Side-chain replacements in a nanobody against a Wilnyevirus DNA methylase

The target, a DNA methylase (or possibly one domain of it) from an unclassified Wilnyevirus: MWAITATIDYVSGEWSGSKQVPTFYLDERVQGIVDRDHAKRIAAEILSTANPALILAVNMWITAERV

The starting binder, a nanobody: QVQLVESGGGSVQPGGSLRLSCVVSGYTDDVVATGWFRQVPGKGLEWVSGISRTFGNTYYADSVKGRFTISQDNAKNTVYLQMNSLKPEDTAMYYCAAKGFDVTRDSTKNYWGKGTQVTVSS

Folding the sequences together gives this model.
């Protein structure tokens, strides 16, 4: 089980801000996750496509810890 | 250190079809999603379509749903946009773009291609 923590930065000339994502969990067996770096890439994919029209307008800082 | 190269643009009559390709190179494991944007000179960028790398989920702007299909071949590091039933209002410079995740910095980064022109006219 991987605990994901992330901060999302909204990137725009008209608005900016930072938001802490509530911690969520990835099961490596369900997602085929092989290590911590893979867990972070999977989390980035999930968060980046939550609003696909904004894929370039948001940037993220992501960490993952095994629990 | 991700590079994107688009191809497949050109001129076509209304109702015609084109297939755009975007070849992704460099640190391709960093790429988590890829998309297409378009721009008419003097206007802002318009998001057209996107695809998630691992999950293969596809997304479309309302203006292109039912006419455009995004797909990927991860073995070739290539993303495609099949554009059918083209209209004059689809005329634009089309850009491939990618969201990457740099595991050494624990952060995302955006990458852009140079664009390929699509012109739809009688």
């Amino acid at each position: 089980m991987w605990a994901i923590t992330a901060t999302i930065d909204y990137v725009s000339g008209e608005w900016s801000g930072s938001k802490q994502v509530p911690t969520f969990y990835l099961d490596e067996r369900v997602q085929g996750i092989v290590d911590r770096d893979h867990a972070k890439r999977i989390a980035a994919e999930i968060l980046s496509t939550a609003n696909p029209a904004l894929i370039l307008a948001v940037n993220m800082w992501i960490t993952a810890e095994r629990v | 250190q991700v590079q994107l190269v688009e191809s497949g643009g050109g001129s076509v009559q209304p109702g015609g079809s084109l297939r755009l390709s975007c070849v992704v190179s460099g640190y391709t494991d960093d790429v988590v999603a890829t998309g297409w944007f378009r721009q008419v000179p003097g206007k802002g960028l318009e998001w057209v379509s996107g695809i998630s790398r691992t999950f293969g989920n596809t997304y479309y702007a309302d203006s292109v749903k039912g006419r455009f299909t995004i797909s990927q071949d991860n073995a070739k590091n290539t993303v495609y946009l099949q554009m059918n039933s083209l209209k004059p209002e689809d005329t634009a410079m089309y850009y491939c773009a990618a969201k990457g995740f740099d595991v050494t910095r624990d952060s995302t980064k955006n990458y852009w291609g140079k664009g390929t022109q699509v012109t739809v006219s009688s």

Residues are numbered sequentially along each chain, not by an antibody scheme. All structures and binding effects described here were computed, and none was measured.

The site combined a helical face of the target, running from D37 to T49, a largely nonpolar patch around P52, I55 and L56, and a strand carrying M60, W61 and I62. The starting binder's CDR2 gathered around target E45, while D30 in CDR1 formed a salt bridge with target R41. CDR3 laid F101 between helix and strand, and paired its backbone with that strand through D106 and T108. Each variant was made from the best design so far, called the parent, and compared with it.

1. S52I/F55N was predicted to impair binding severely. In the parent, both CDR2 residues rested on target E45, and F55 also covered target I42 and I46. The variant could not be placed reliably on the target. Crowding at position 52 or the loss of nonpolar surface at 55 may have been responsible.

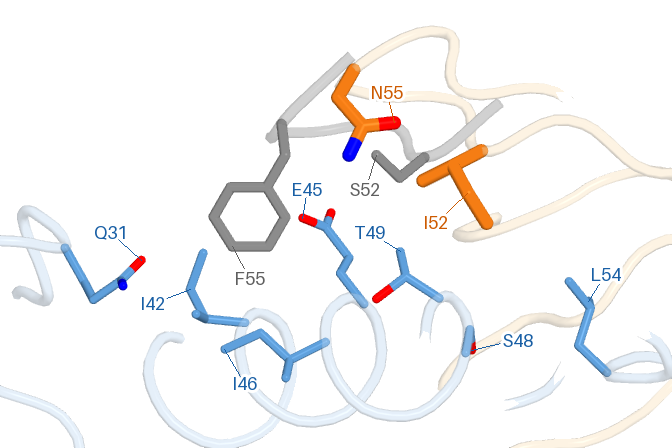
Binder replacements F55N and S52I near target I42, E45, I46 and T49, with old side chains in gray, new ones in orange and target residues in blue. These views use one predicted model apiece and draw its polar contacts as dashes; the text follows the consensus of the predictions, so the two can differ.

2. With V32R/F55T/V103K/N110F, predicted affinity fell sharply. No dependable pose emerged, leaving only the parent's contacts as clues. Binder V32 and V103 had both leaned on target R41, so positive charges there may have been repelled. The other replacements altered residues that had held target I42, E45 and I46 (F55) and target L56 (N110).

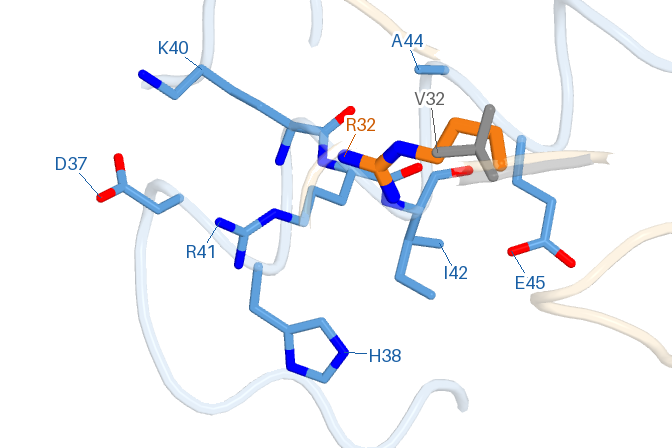
Binder V32R, overlaid on the parent's pose, near target R41, A44 and E45.

3. A33T/G35Y/F55L/Y59W was predicted to improve binding and became the parent. In CDR1, Y35 reached target I55 and L56 where glycine had made no lasting contact, while T33 gave up alanine's contact with target I55. In CDR2, L55 kept the backbone hydrogen bond to target E45, and W59 stayed on target T49. Filling space beside the nonpolar patch was a plausible source of the gain, though no replacement was tested alone.

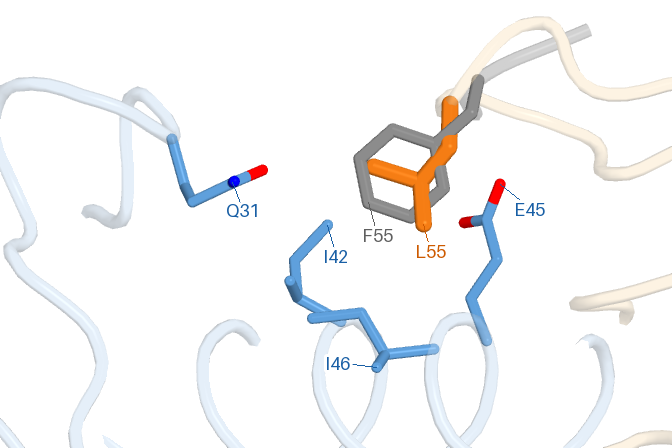
Binder F55L beside target Q31, I42, E45 and I46.

4. T33G/T54R/A97Y/D106T underperformed badly in silico and was dropped. Its binding geometry was too uncertain to read. The replacements removed the T54 hydroxyl that had bonded to target E45 and the D106 charge that had paired with target K40. They also put a large ring at binder position 97, near target L56. Any of these could have contributed.

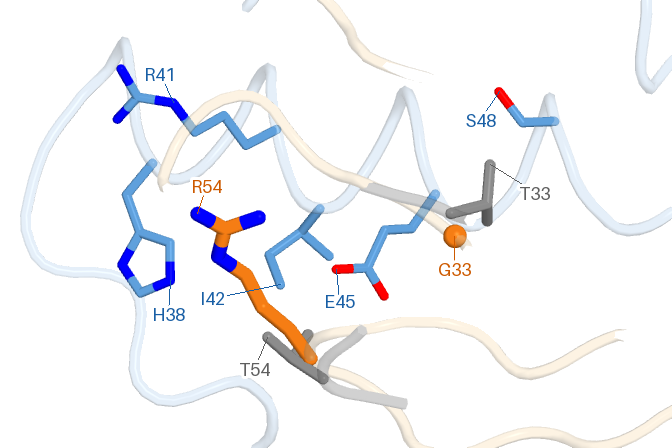
Binder T54R and T33G with target R41, I42, E45 and S48.

5. V32I/Y35P/W59R/D106N was computed to be unfavorable, and the parent stayed. Binder N106 still hydrogen-bonded to target I62, but lost the backbone-to-backbone pairing there and the salt bridge to target K40. P35 no longer reached target L56, R59 only grazed target T49 and A50, and target R41 lost its contacts with binder positions 30, 32 and 101. New packing on target T49 and I55 apparently did not compensate.

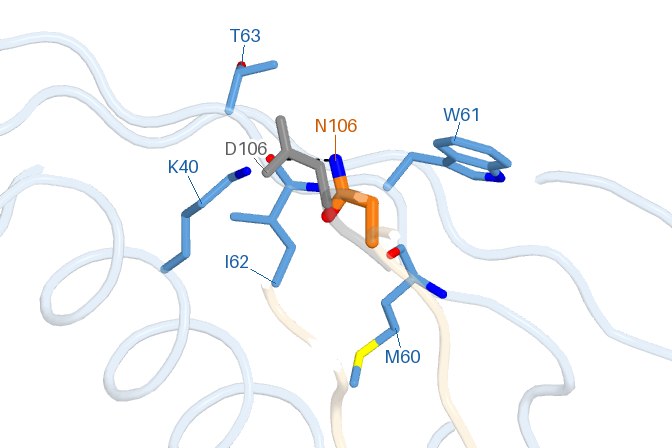
Binder D106N beside target K40, W61 and I62.

6. F101R/V103A was predicted to weaken binding greatly. The F101 ring had fitted among target K40, R41, A44 and I62. Arginine formed a salt bridge with target D37 but brought its charge close to target R41, while the small A103 lost touch with the target. Binder D30 also lost its salt bridge. This spot seemed to suit a nonpolar ring despite its charged rim, since lysine and arginine offer long hydrocarbon stems to pack against.

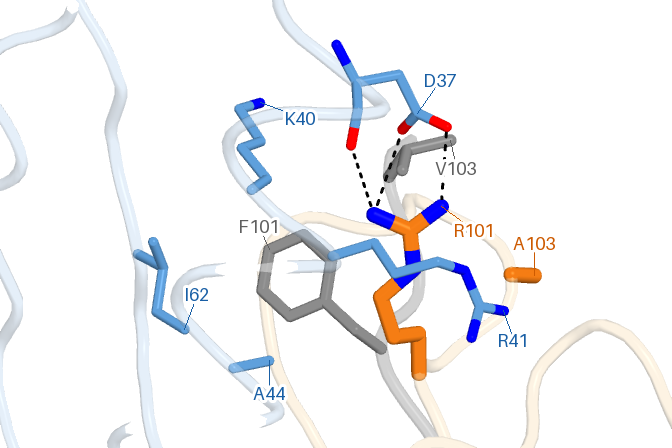
Binder F101R and V103A among target D37, K40, R41, A44 and I62.

7. Predicted affinity fell steeply with S107R/T108R. In the parent, S107 lay against target W61, and T108 held target M60 through backbone pairing, a further hydrogen bond and packing. The variant gave no trustworthy complex. Losing threonine, whose branched shape suits strands and whose hydroxyl can bond to backbone, may have unsettled this stretch of CDR3.

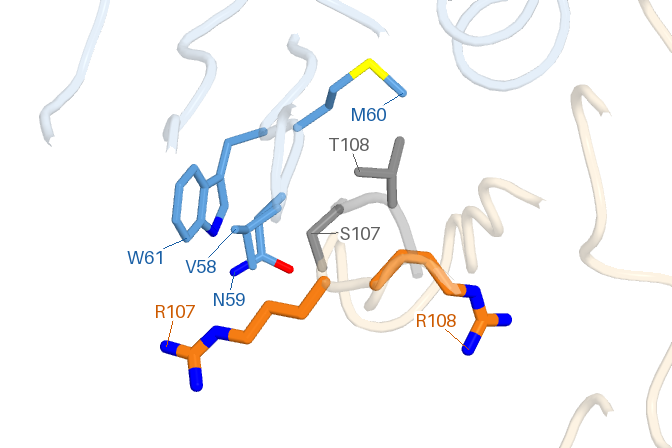
Binder T108R and S107R along target V58, N59, M60 and W61.

8. S52G/K99I outperformed the parent in silico and was carried forward. In CDR3, I99 gave up lysine's hydrogen bonds to the backbone of target I55 and V58 and packed against target S48 and I55. G52 only brushed the helix, while binder T33 gained a hydrogen bond to target S48 and Y35 settled against the same residue. Binder F37, N110 and W112 lost contacts with target L56. The smaller, uncharged pair may have let CDR1 sit closer to the helix.

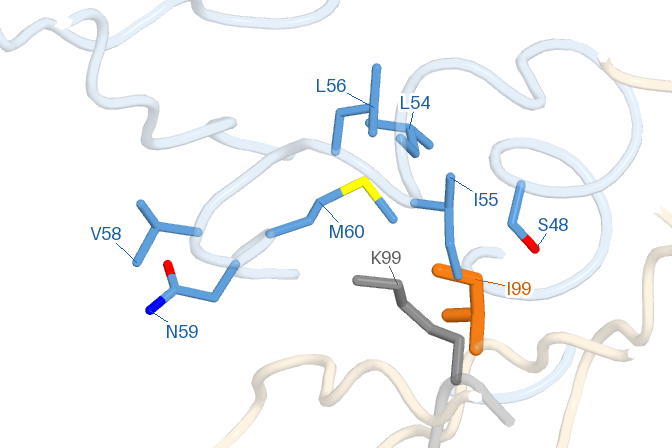
Binder K99I near target S48, L54, I55, L56 and V58.

9. T33V/N110D was computed to be strongly unfavorable. Valine resembles threonine in shape but has no hydroxyl, and V33 touched target S48 without the hydrogen bond. Binder N110 had bonded to the backbone of target I55 and A57, whereas D110 made no stable contact, perhaps because aspartate cannot donate hydrogen bonds to carbonyls. Preserving shape appeared insufficient when these polar groups changed together.

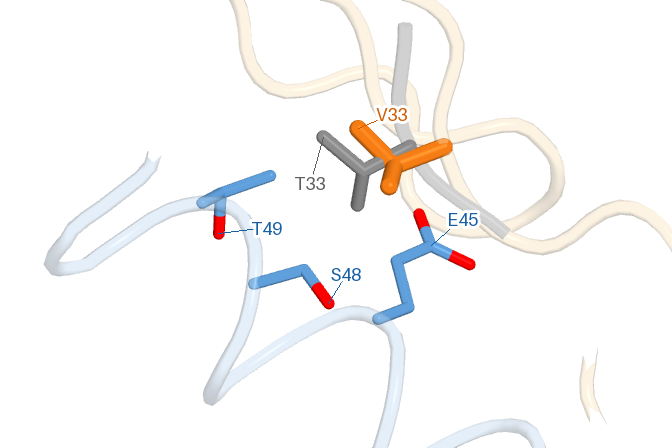
Binder T33V beside target E45, S48 and T49.

10. D30E/Y35F/A97G/V103D was predicted to impair binding. Binder Y35 had hydrogen-bonded to the backbone of target S48 and rested on target S48, P52 and I55. F35 kept none of this, suggesting that the hydroxyl helped position the ring. G97 lost target I55 and E30 lost the salt bridge to target R41, although D103 formed its own bridge with that arginine.

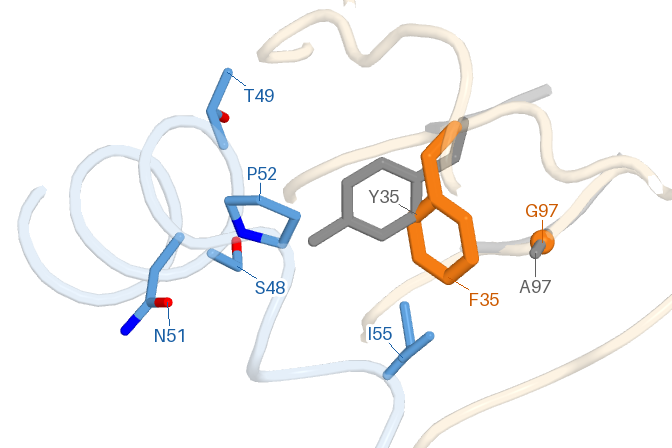
Binder Y35F and A97G near target S48, P52 and I55.

11. T33A/Y35M/L55K/D106G underperformed the parent by a wide margin in silico. Positions 33 and 35 lost their hydrogen bonds to target S48. K55 found hydrogen bonds to target Q31 but surrendered leucine's packing on target I42, E45 and I46. G106 kept the backbone pairing with target I62 but had no charge to offer target K40. The cost was probably spread across these sites.

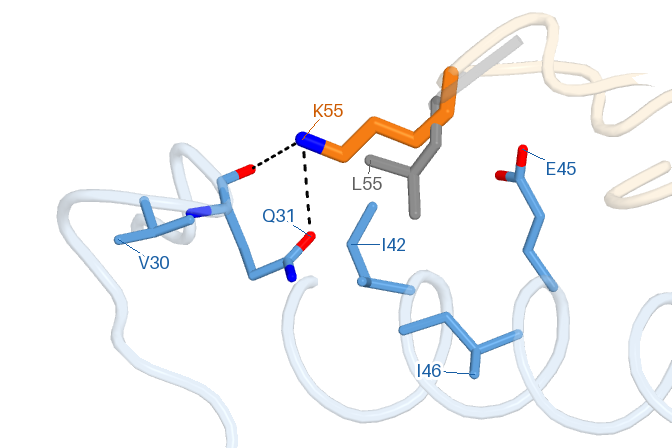
Binder L55K with target Q31, I42, E45 and I46.

12. For Y35L/G52N/F101K/S107E, predicted affinity fell far below the parent's. The modelling settled on no convincing arrangement. The variant lacked the rings that had sat on target S48, P52 and I55 (Y35) and between helix and strand (F101). As in variant 6, a positive charge at binder position 101 may have suited target K40 and R41 poorly.

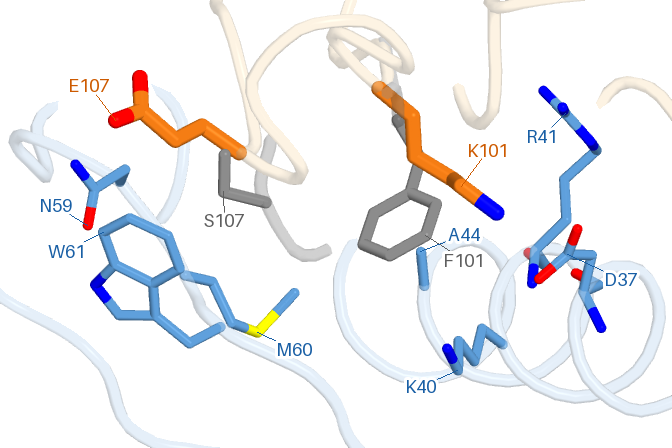
Binder F101K and S107E, overlaid on the parent's pose, near target K40, R41, N59 and W61.

13. D29Y/T54R/W59Y/V103T was predicted to strengthen binding and became the parent. Y29 packed against target R41 in place of a backbone hydrogen bond. R54 lost threonine's side-chain bond to target E45 but kept the backbone one, and lay along target R41 and I42 despite the like charge. The restored Y59 stayed on target T49, T103 rested on target D37, and I99 moved from target S48 to L54. The contacts did not single out a cause, but T54R, also present in variant 4, was evidently tolerated here.

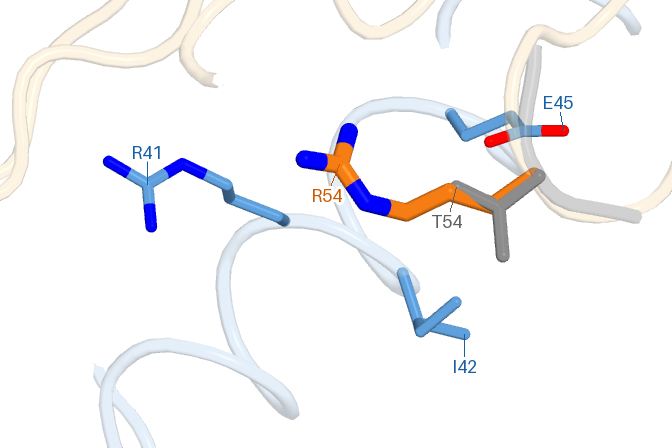
Binder T54R beside target R41, I42 and E45.

14. G56T/D106N was predicted to weaken binding and was not kept. Binder position 56 only skimmed target E45 before and after. N106 again lost the salt bridge to target K40 and the backbone pairing with target I62, though it still touched the strand. New hydrogen bonds from binder T103 and T108 did not make up the difference. The lost charge was the likelier cause, but a cost of replacing the flexible glycine could not be excluded.

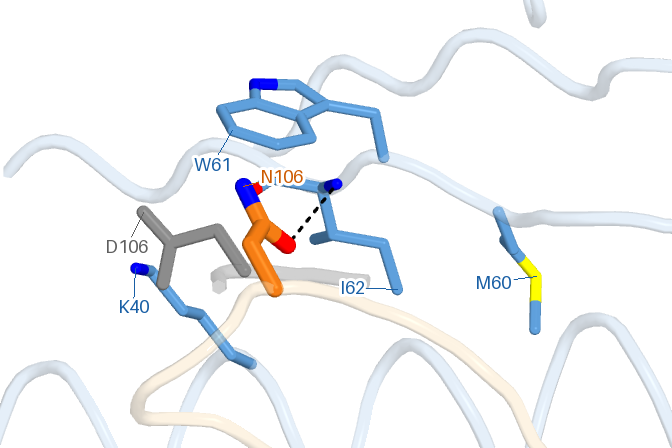
Binder D106N with target K40, M60, W61 and I62.

15. T33S/R105G/D106A/S107N was computed to be highly unfavorable. S33 retained the hydrogen bond to target S48 but lost threonine's packing on target S48 and T49. A106 touched target W61 and no longer held target K40 or I62. These losses seemingly outweighed new hydrogen bonds from the G105 backbone to target K40 and from N107 to target N59.

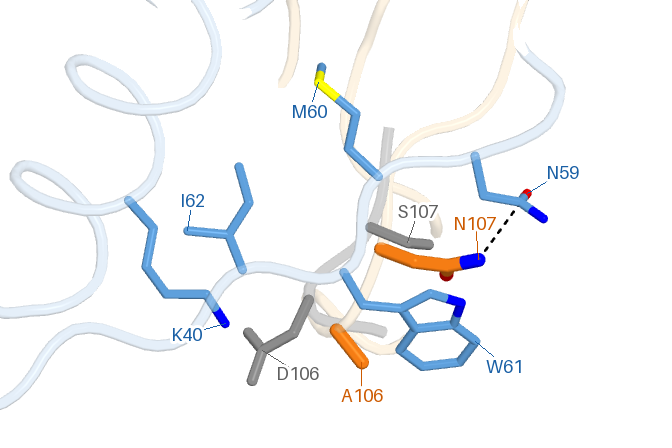
Binder D106A and S107N near target K40, N59, W61 and I62.

16. Predicted affinity rose with R105T/S107R, which became the parent. T105, like the arginine before it, hardly reached target W61. R107 kept serine's contact with target W61 and extended to target N59, so broader coverage of the strand may have helped. Elsewhere, binder R54 stopped packing on target R41. The result pointed to T108R as the likelier problem in variant 7, although the parents differed.

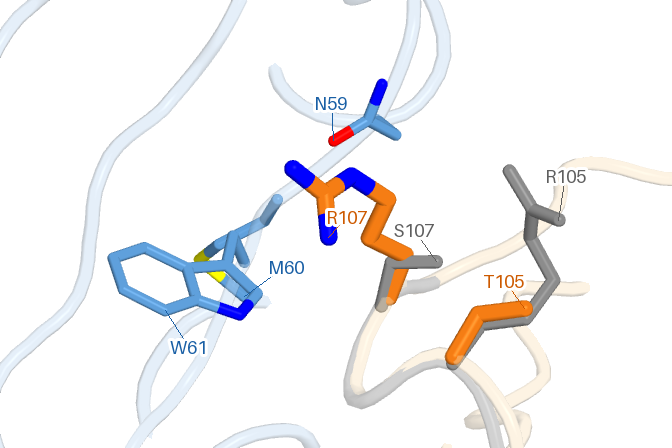
Binder S107R and R105T along target N59, M60 and W61.

17. G52H/F101Y was predicted to impair binding greatly and was discarded. H52 gained hydrogen bonds to target E45 and T49, and Y101 gained them to target R41 and I62. However, binder T33 lost its packing on target S48 and T49, and Y35 its packing on target S48. Histidine may have wedged CDR1 away from the helix, and burying a hydroxyl at position 101 may also have been costly. Added hydrogen bonds did not guarantee a better prediction.

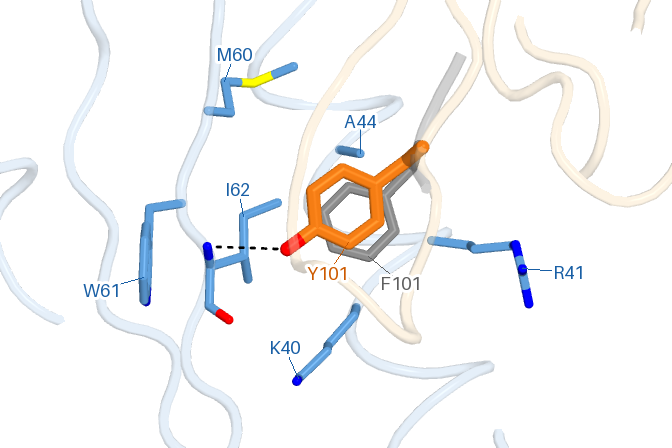
Binder F101Y among target K40, R41, A44 and I62.

The best design overall was variant 16: QVQLVESGGGSVQPGGSLRLSCVVSGYTYDVVTTYWFRQVPGKGLEWVSGIGRRLGNTYYADSVKGRFTISQDNAKNTVYLQMNSLKPEDTAMYYCAAIGFDTTTDRTKNYWGKGTQVTVSS

It accumulated the replacements of variants 3, 8, 13 and 16, and differed from the start by D29Y/A33T/G35Y/S52G/T54R/F55L/K99I/V103T/R105T/S107R. Its interface was modelled with confidence, and it was predicted to bind far better than the starting nanobody.

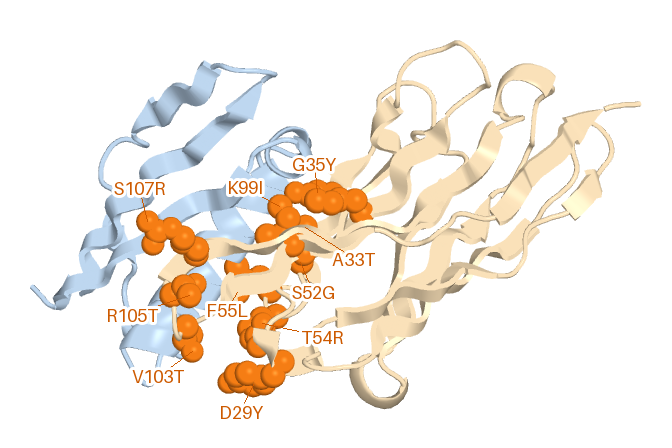
The whole final complex, with the target in pale blue, the binder in pale orange and side chains that differ from the start as orange spheres.

Because replacements always came in groups, what this target wanted at each position remained an inference. Along the target's helical face, the predictions favored binder T33 and Y35, which combined packing with hydrogen bonds to target S48, together with a small residue at binder position 52. The backbone of binder residues 53 to 55 held target E45, and a nonpolar side chain at 55 covered target I42 and I46. Binder Y29, D30 and V32 engaged target R41, while F101 supplied a nonpolar ring between helix and strand. Around target I55, the favored design used nonpolar A97 and I99 and the amide of N110.

Along the target's strand, the predictions favored aspartate at binder position 106, bridging to target K40 and pairing with target I62, threonine at 108 against target M60, and a long side chain such as arginine at 107 over target N59 and W61. Every variant that replaced binder Y35, F101, D106 or N110 underperformed in silico. The predictions also argued against bulk at position 52, polar residues at 55, a positive charge at 101, and trading close packing near target S48 for extra hydrogen bonds.